# Designing a minibinder against a thioesterase-like domain

The target was a fluoroacetyl-CoA-specific thioesterase-like domain-containing protein: MKDALKPGLAYEFRYQVPLERTVPHLLPESEEFQQMPKVLASGFMVGLIEWACIQAIKPFLDWPREQTVGIGFQLSHSAPTPPGHTVTIRVELSQVEGRKLTFMVQAADESELISQGVHERFIIDADRFRIKAASKAR

The starting design was a minibinder of 71 residues: MEELDGKGYEISVKIPYPKFDEDSKKEGLEIAKEYLKMFNANKDYEAKIKTEFDEKNNIFTIRIFPKKRER

Here is the predicted structure of the unmutated complex.
């Protein structure tokens, strides 16, 4: 991790919502989701917020040996976004506590704010993390 | 510069630096190159980059502008 990874790092990322990121596609085995409106699913929106944070910090890491995993979310999803519309995701690193990173996050579509909150990530050694996860599968 | 969706030249990065010396400026430019490399991995797009050192506020700003490749 580079010393330049400090609170105040801000990153803006734009994503045009494809049909495949709408609610019916979140869990394809769910009959209930398949019948729901075709708008950006909250689960996919959370993934986009993760990805924006990952993009923001990747140049400061020894990638792919150093990675991060998500360890917390406190997010609203206050408005629907249709497919074909663009979501702008803004993240700001607000705190660095050892390997723990705290982001203030917000997302807006072409019309209005659709999400705001906090996302936490933890810096890992990817090889050690993989070994630890594999020990649970034995 | 051709914008994605006519509005988006907007990957904007702000990196705080407690001081701007030659080492910090060099590091900031290397980080900007890493961001540029990230976005140039998409074969359909070529990204251009603008950087600015705001010494008053100790902020390095990187703006990245995707442009669709000619075919």
């Amino acid at each position: 991790m580079k010393d330049a990874l400090k609170p105040g790092l801000a990153y803006e990322f734009r994503y045009q919502v494809p049909l495949e990121r709408t609610v019916p596609h979140l869990l394809p085995e769910s009959e209930e989701f398949q019948q729901m409106p075709k708008v950006l699913a909250s689960g996919f929106m959370v993934g986009l917020i993760e990805w924006a944070c990952i993009q923001a910090i990747k140049p400061f890491l020894d990638w792919p040996r150093e990675q991060t995993v998500g360890i917390g979310f406190q997010l609203s999803h206050s408005a629907p976004t249709p497919p074909g519309h663009t979501v702008t995701i803004r993240v700001e690193l607000s705190q660095v506590e050892g390997r723990k990173l705290t982001f203030m996050v917000q997302a807006a579509d072409e019309s209005e704010l659709i999400s705001q909150g906090v996302h936490e990530r933890f810096i890992i050694d990817a090889d050690r993390f993989r070994i630890k996860a594999a020990s649970k599968a034995r | 510069m051709e914008e994605l969706d006519g509005k988006g030249y907007e990957i904007s990065v702000k990196i705080p630096y407690p001081k701007f010396d030659e080492d910090s400026k060099k590091e900031g430019l290397e980080i900007a190159k890493e961001y540029l490399k990230m976005f140039n991995a998409n074969k359909d797009y070529e990204a251009k980059i603008k950087t600015e050192f705001d010494e008053k506020n100790n902020i390095f700003t990187i703006r990245i502008f995707p442009k669709k490749r000619e075919r």

The site combined a target strand, running from Gly8 past Arg14, with a helical patch from Gln55 to Phe60. The binder laid its first strand alongside the target's, with backbone hydrogen bonds from its Ser12 to target Glu12 and from its Lys14 to target Ala10, and a salt bridge from its Glu10 to target Arg14. Its first helix covered the patch with Ile31, Glu34, Tyr35 and Met38.

All structures and binding outcomes described here were computed, and none was measured. Each variant was built on, and compared with, the best design up to that point, called the working design.

## The paired strands and the helical patch

The bottom line on p.Ile11Thr was improved predicted binding. The binder's isoleucine had packed against target Tyr11, whereas the threonine only grazed target Glu12 and Phe13, so the contacts did not explain the gain. Threonine keeps the branched shape that suits a strand, and its hydroxyl may have been more comfortable at a partly exposed position. The change entered the working design.

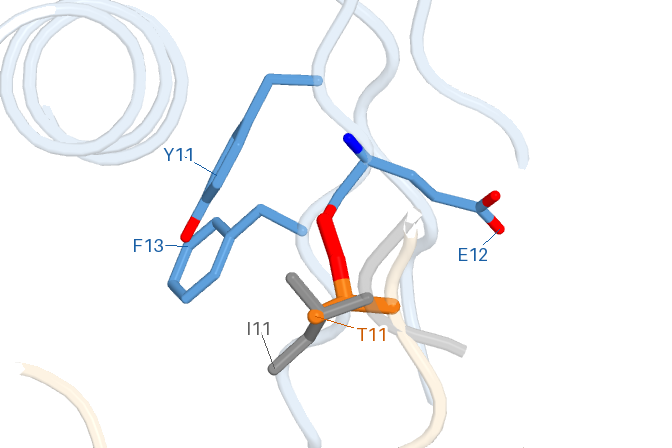
The p.Ile11Thr change beside target Tyr11, Glu12 and Phe13, with the old side chain in gray, the new one in orange and target residues in blue. Only one of the repeated predictions is pictured each time, with dashes for its possible hydrogen bonds; the discussion ignores those that don't recur across predictions.

With p.Ser12Val and p.Val13Phe, the binder was expected to bind far less tightly. Its Ser12 had paired with the backbone of target Glu12, and its Val13 had rested on target Tyr11, but the variant could not be placed reliably on the target. A phenyl ring may have been too bulky for the valine's space, although the two changes were not separated. Both were dropped.

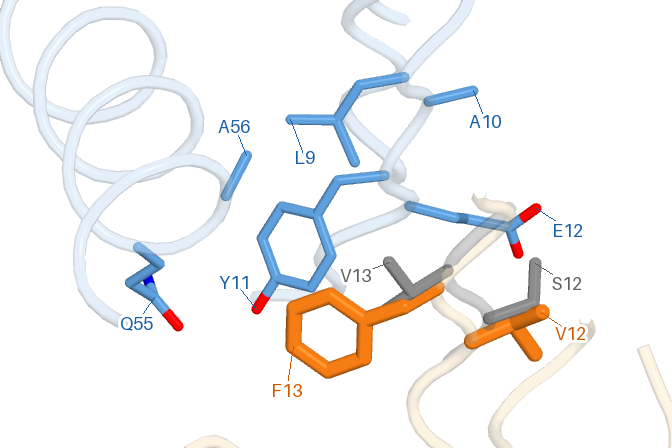
The p.Ser12Val and p.Val13Phe changes, with target Leu9 to Glu12, Gln55 and Ala56.

When p.Ser12Ile and p.Ile31Met were made together, the binder was predicted to bind better. Its Ile12 kept the backbone bond to target Glu12 and also packed against that residue. In the helix, Met31 reached target Pro59 as well as Phe60, which the isoleucine had already touched. Either addition could have helped by burying more surface, and both changes were carried forward.

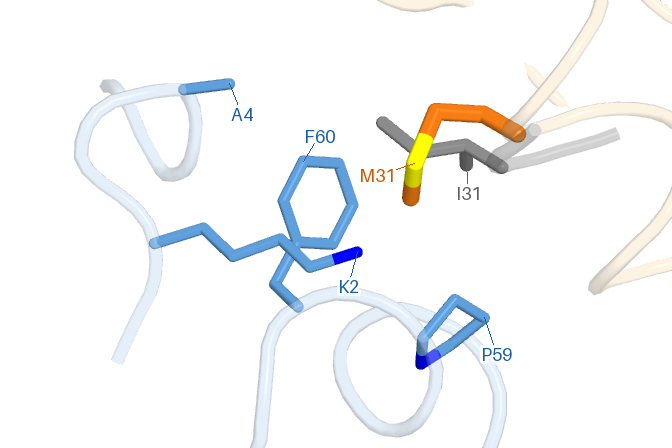
The p.Ile31Met change near target Lys2, Ala4, Pro59 and Phe60.

The change p.Glu34Arg made predicted binding little different. Like the glutamate, the arginine lay against target Pro59. It added a hydrogen bond to that residue's backbone, and binder Met38 also came to touch Pro59, but the new positive charge sat close to target Lys2. Repulsion may have cancelled the gains, and the working design kept Glu34.

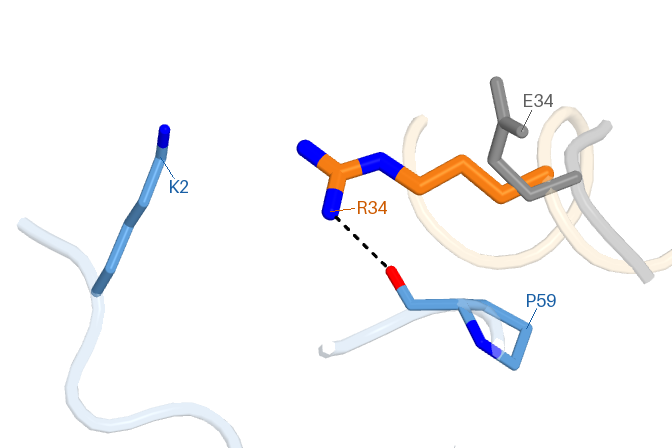
The p.Glu34Arg change beside target Lys2 and Pro59.

## Side chains along the strand and helix

The change p.Lys14Ala weakened predicted binding. The binder's backbone bond to target Ala10 survived, and the lysine had shown no other steady contact, so the loss had no visible cause. Its charge or its long, flexible side chain may have contributed indirectly. Lys14 stayed.

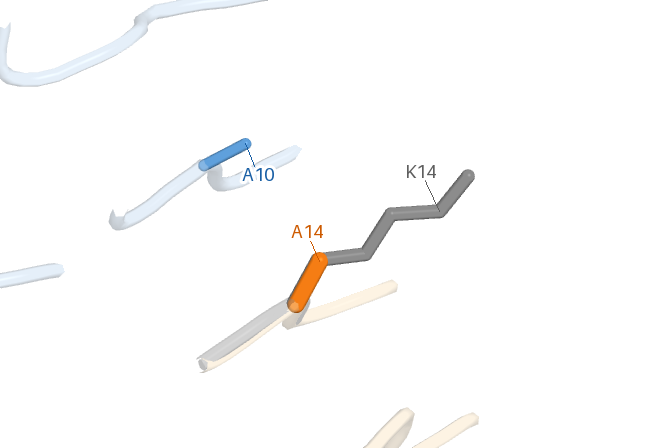
The p.Lys14Ala change opposite target Ala10.

In the calculations, the p.Lys14Ile variant fell far short of the working design. Isoleucine kept the same backbone bond and even packed against target Ala10, so the contacts again offered no explanation. Since alanine and isoleucine both fared poorly, neither side-chain bulk nor a preference for strands seemed able to replace lysine. The change was discarded.

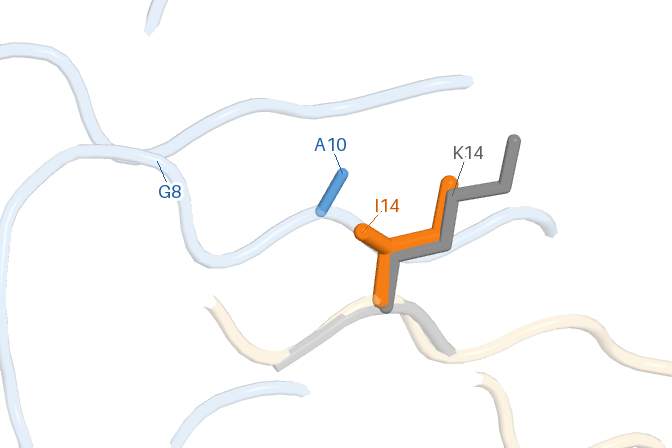
The p.Lys14Ile change near target Gly8 and Ala10.

For p.Pro16Thr with p.Met31Phe, the bottom line was much poorer predicted binding. The binder's Pro16 had sat against target Gly8, which the threonine scarcely reached. Phe31 kept the contacts with target Pro59 and Phe60 and extended to target Lys2 and Ala4. That wider footprint did not rescue the variant, perhaps because the end of the strand had lost proline's rigidity, though the ring could also have been a poor fit. Neither change was kept.

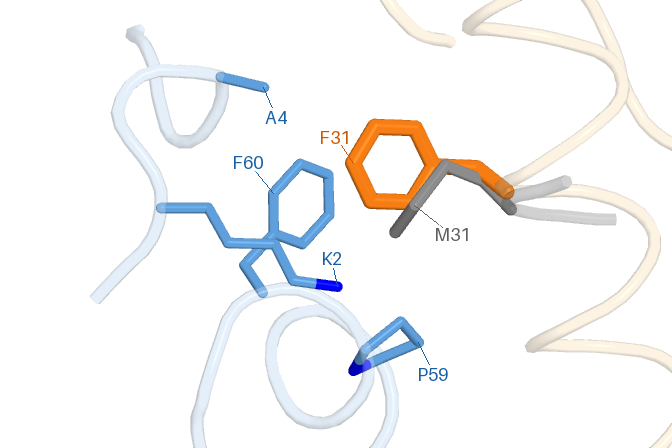
The p.Met31Phe change among target Lys2, Ala4, Pro59 and Phe60.

With p.Thr11Ser and p.Met38Leu, the binder was expected to bind less tightly. In the working design's model, Thr11 now packed on target Tyr11, but serine only brushed that residue and target Glu12 and Phe13. Binder Leu38 held target Lys58 while losing methionine's contact with Gln55, and binder Tyr35 came away from target Tyr11. Both replacements had less reach, which plausibly loosened the packing, and both were left behind.

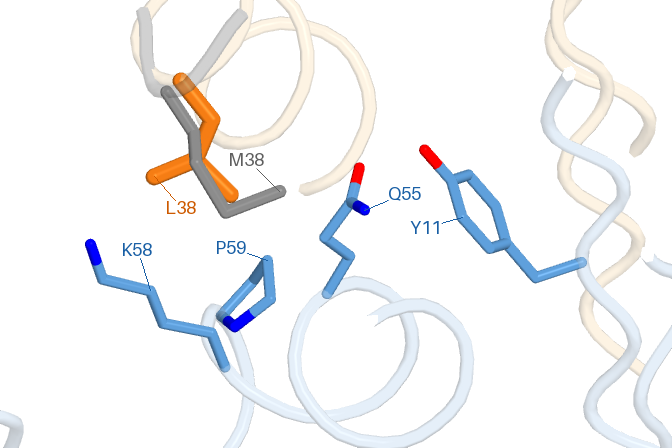
The p.Met38Leu change with target Tyr11, Gln55, Lys58 and Pro59.

When p.Lys14Leu and p.Ile15Ala were combined, the binder was predicted to bind far worse. Its Lys14 had paired with target Ala10, and its Ile15 had lightly touched target Leu9 and Phe60. The variant had no dependable bound arrangement. This fitted the other losses of Lys14, although trimming Ile15 may also have removed hydrophobic support. The working design stood.

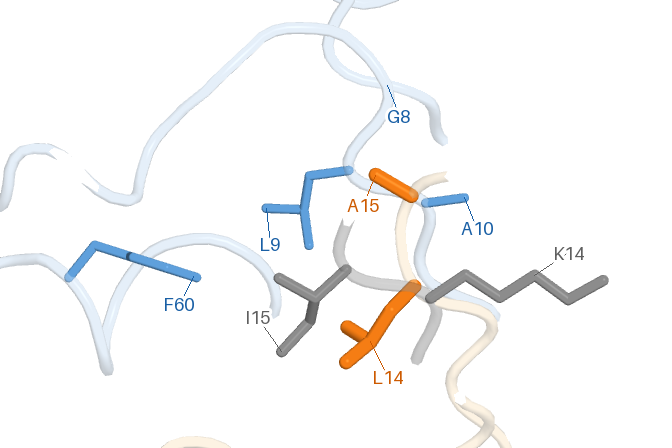
The p.Lys14Leu and p.Ile15Ala changes near target Gly8, Leu9, Ala10 and Phe60.

## The strand and the loop leading into it

The change p.Lys7Arg made no real difference to predicted binding. The binder's loop lysine had made no lasting contact, while the arginine lay against target Trp51. Arginine often stacks well on aromatic rings, but ordering a flexible side chain may have cost as much as the contact returned. Lys7 was retained.

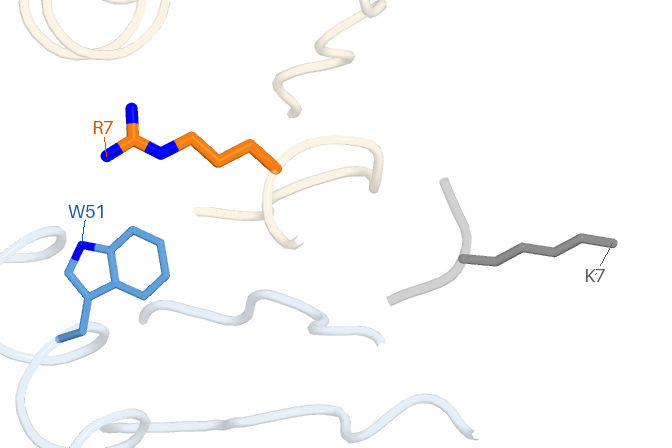
The p.Lys7Arg change beside target Trp51, with the old binder superposed on the new pose.

The change p.Pro16Val greatly weakened predicted binding. Valine packed against target Gly8 just as the binder's proline had, so the contacts gave no reason for the drop. Taken with the threonine variant, this suggested that proline mattered for its ring, which restrains the backbone and may have shaped the end of the strand. Pro16 stayed.

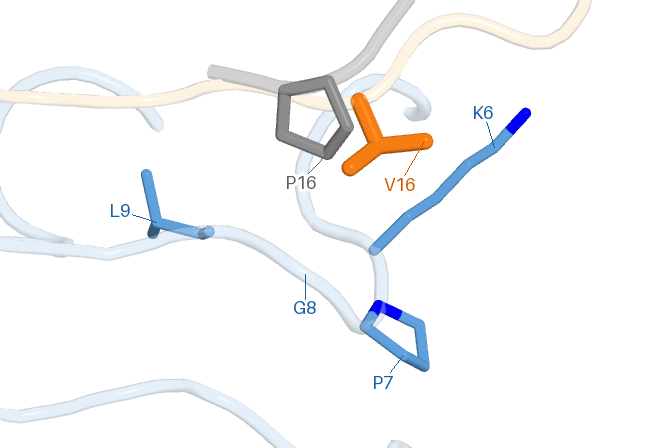
The p.Pro16Val change against target Lys6, Pro7, Gly8 and Leu9.

The variant carrying p.Ile12Val and p.Ile15Asp was computed to bind far more weakly than the working design. Binder Ile12 had both bonded to and packed on target Glu12, and Ile15 had lain near target Leu9 and Phe60, but no convincing complex emerged after the changes. A carboxylate beside those hydrophobic residues seemed the likelier problem. However, valine at position 12 had now appeared in two poor variants and could not be cleared. Both changes were rejected.

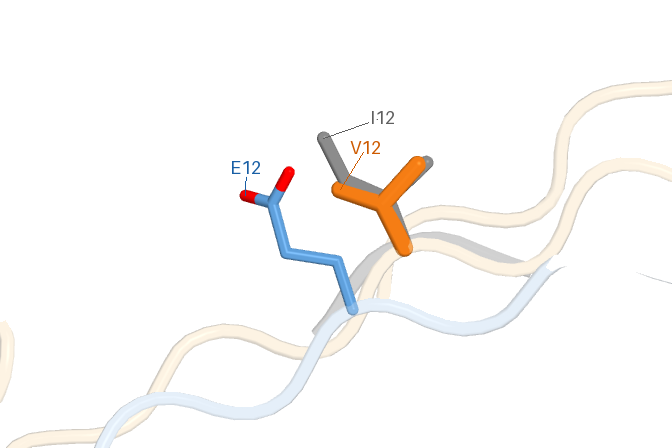
The p.Ile12Val change opposite target Glu12.

The bottom line on p.Glu10Gly was stronger predicted binding. The binder's glutamate had made a backbone bond with target Arg14, whereas the glycine backbone bonded to target Tyr11. Its neighbours rearranged too: binder Tyr9 took over the pairing with Arg14, binder Thr11 paired with target Glu12, and the backbone of binder Gly8 bonded to target Gln55. Glycine's freedom probably let this stretch settle into a richer hydrogen-bond network, outweighing the loss of Thr11's packing on target Tyr11. The change joined the working design.

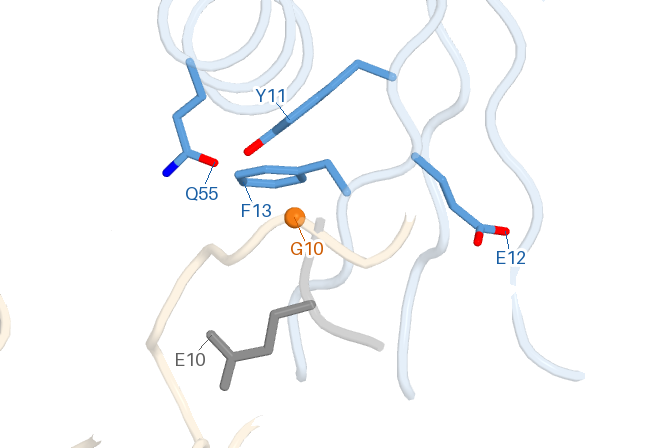
The p.Glu10Gly change with target Tyr11, Glu12, Phe13 and Gln55, the old binder superposed on the new pose.

## The amino terminus and the helix

With p.Glu2Pro and p.Asp23Glu, the binder was expected to bind less tightly. Neither binder position touched the target consistently, before or after. Yet the bond from binder Gly8 to target Gln55 disappeared, as did one from binder Thr11 to the backbone of target Glu12. The effect appeared indirect, perhaps through a shift in the leading loop, and neither change was adopted.

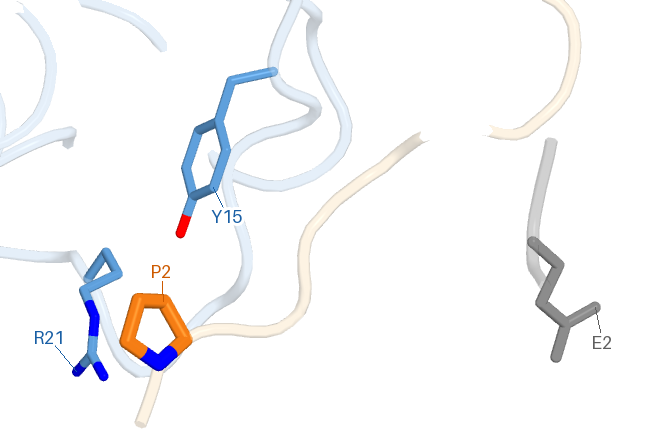
The p.Glu2Pro change with target Tyr15 and Arg21, the old binder superposed on the new pose.

When the reversion p.Met31Ile was made, the binder was predicted to bind about equally well. Isoleucine kept target Phe60 and gave up Pro59, while binder Tyr35 gained a contact with Phe60. Either aliphatic residue apparently served, which hinted that p.Ser12Ile had supplied the earlier paired gain, though the background had since changed. Met31 remained.

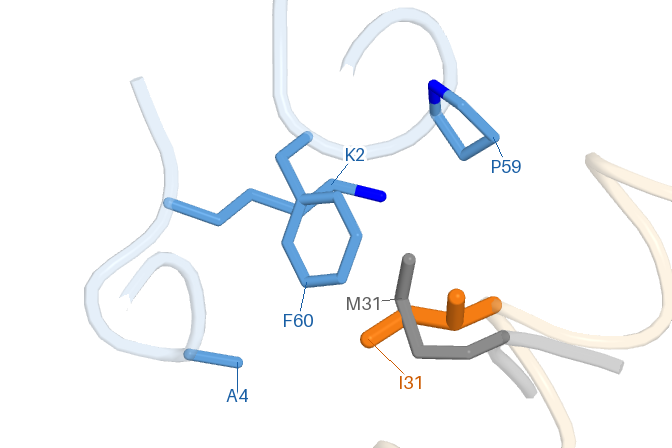
The p.Met31Ile change near target Lys2, Ala4, Pro59 and Phe60.

Together, p.Glu2Pro and p.Glu34Leu made predicted binding weaker. Binder Pro2 again stayed clear of the target, and Leu34 lay on target Pro59 as the glutamate had. The backbone of binder Gly10 gained a bond to target Arg14, but binder Gly8, Tyr9 and Thr11 lost their backbone bonds to target Gln55, Arg14 and Glu12, respectively. Both Pro2 variants thus disturbed the same region, casting suspicion on the proline without isolating it. Neither change was kept.

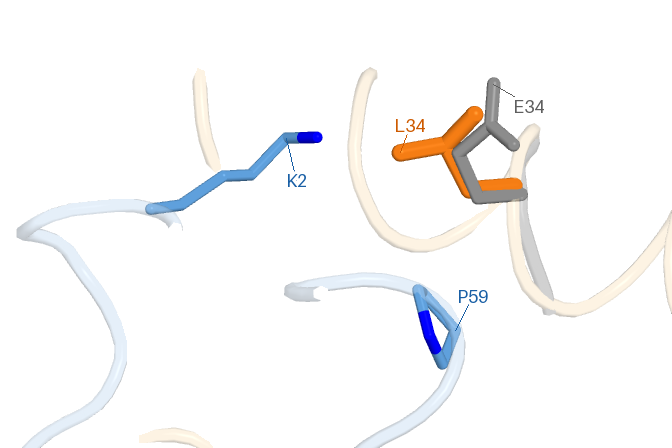
The p.Glu34Leu change beside target Lys2 and Pro59.

## The whole interface

The best design carried p.Glu10Gly, p.Ile11Thr, p.Ser12Ile and p.Ile31Met. It was predicted to bind far better than the starting design, with a confidently modelled interface.

Its sequence was: MEELDGKGYGTIVKIPYPKFDEDSKKEGLEMAKEYLKMFNANKDYEAKIKTEFDEKNNIFTIRIFPKKRER

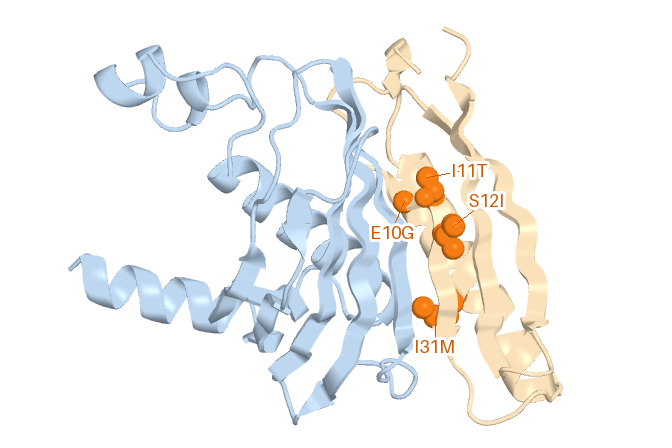
The final complex, with the target in pale blue, the binder in pale orange and the side chains that differ from the start as orange spheres.

## What this target wants

The predictions favored a binder that paired extensively with the target's strand. In the final model, the backbones of binder Gly6, Tyr9 and Lys14 bonded to target Gln16, Arg14 and Ala10, respectively, while Thr11 and Ile12 both paired with target Glu12. The preferred side chains were a flexible glycine at 10, threonine at 11, whose hydroxyl could also bond to that glutamate, and isoleucine at 12 to pack against it. Lysine at 14 and proline at 16 outperformed every replacement tried, even those that kept the contacts.

The rest of the modelled interface relied largely on hydrophobic packing. Binder Val13 sat on target Tyr11, and Ile15 and either methionine or isoleucine at 31 covered target Phe60. Binder Tyr35 spanned target Tyr11, Ala56 and Pro59 and bonded to the Ala56 backbone, while the long Met38 reached target Gln55 and Lys58. Binder position 34, on target Pro59, accepted glutamate or arginine.

The predictions argued most clearly against nonpolar replacements for binder Lys14 and against losing Pro16. On evidence from paired changes only, they also discouraged proline at 2, valine at 12, aromatic rings at 13 or 31, a small or charged residue at 15, and shorter side chains at 11 or 38. An extra side-chain contact was not enough on its own to improve predicted binding.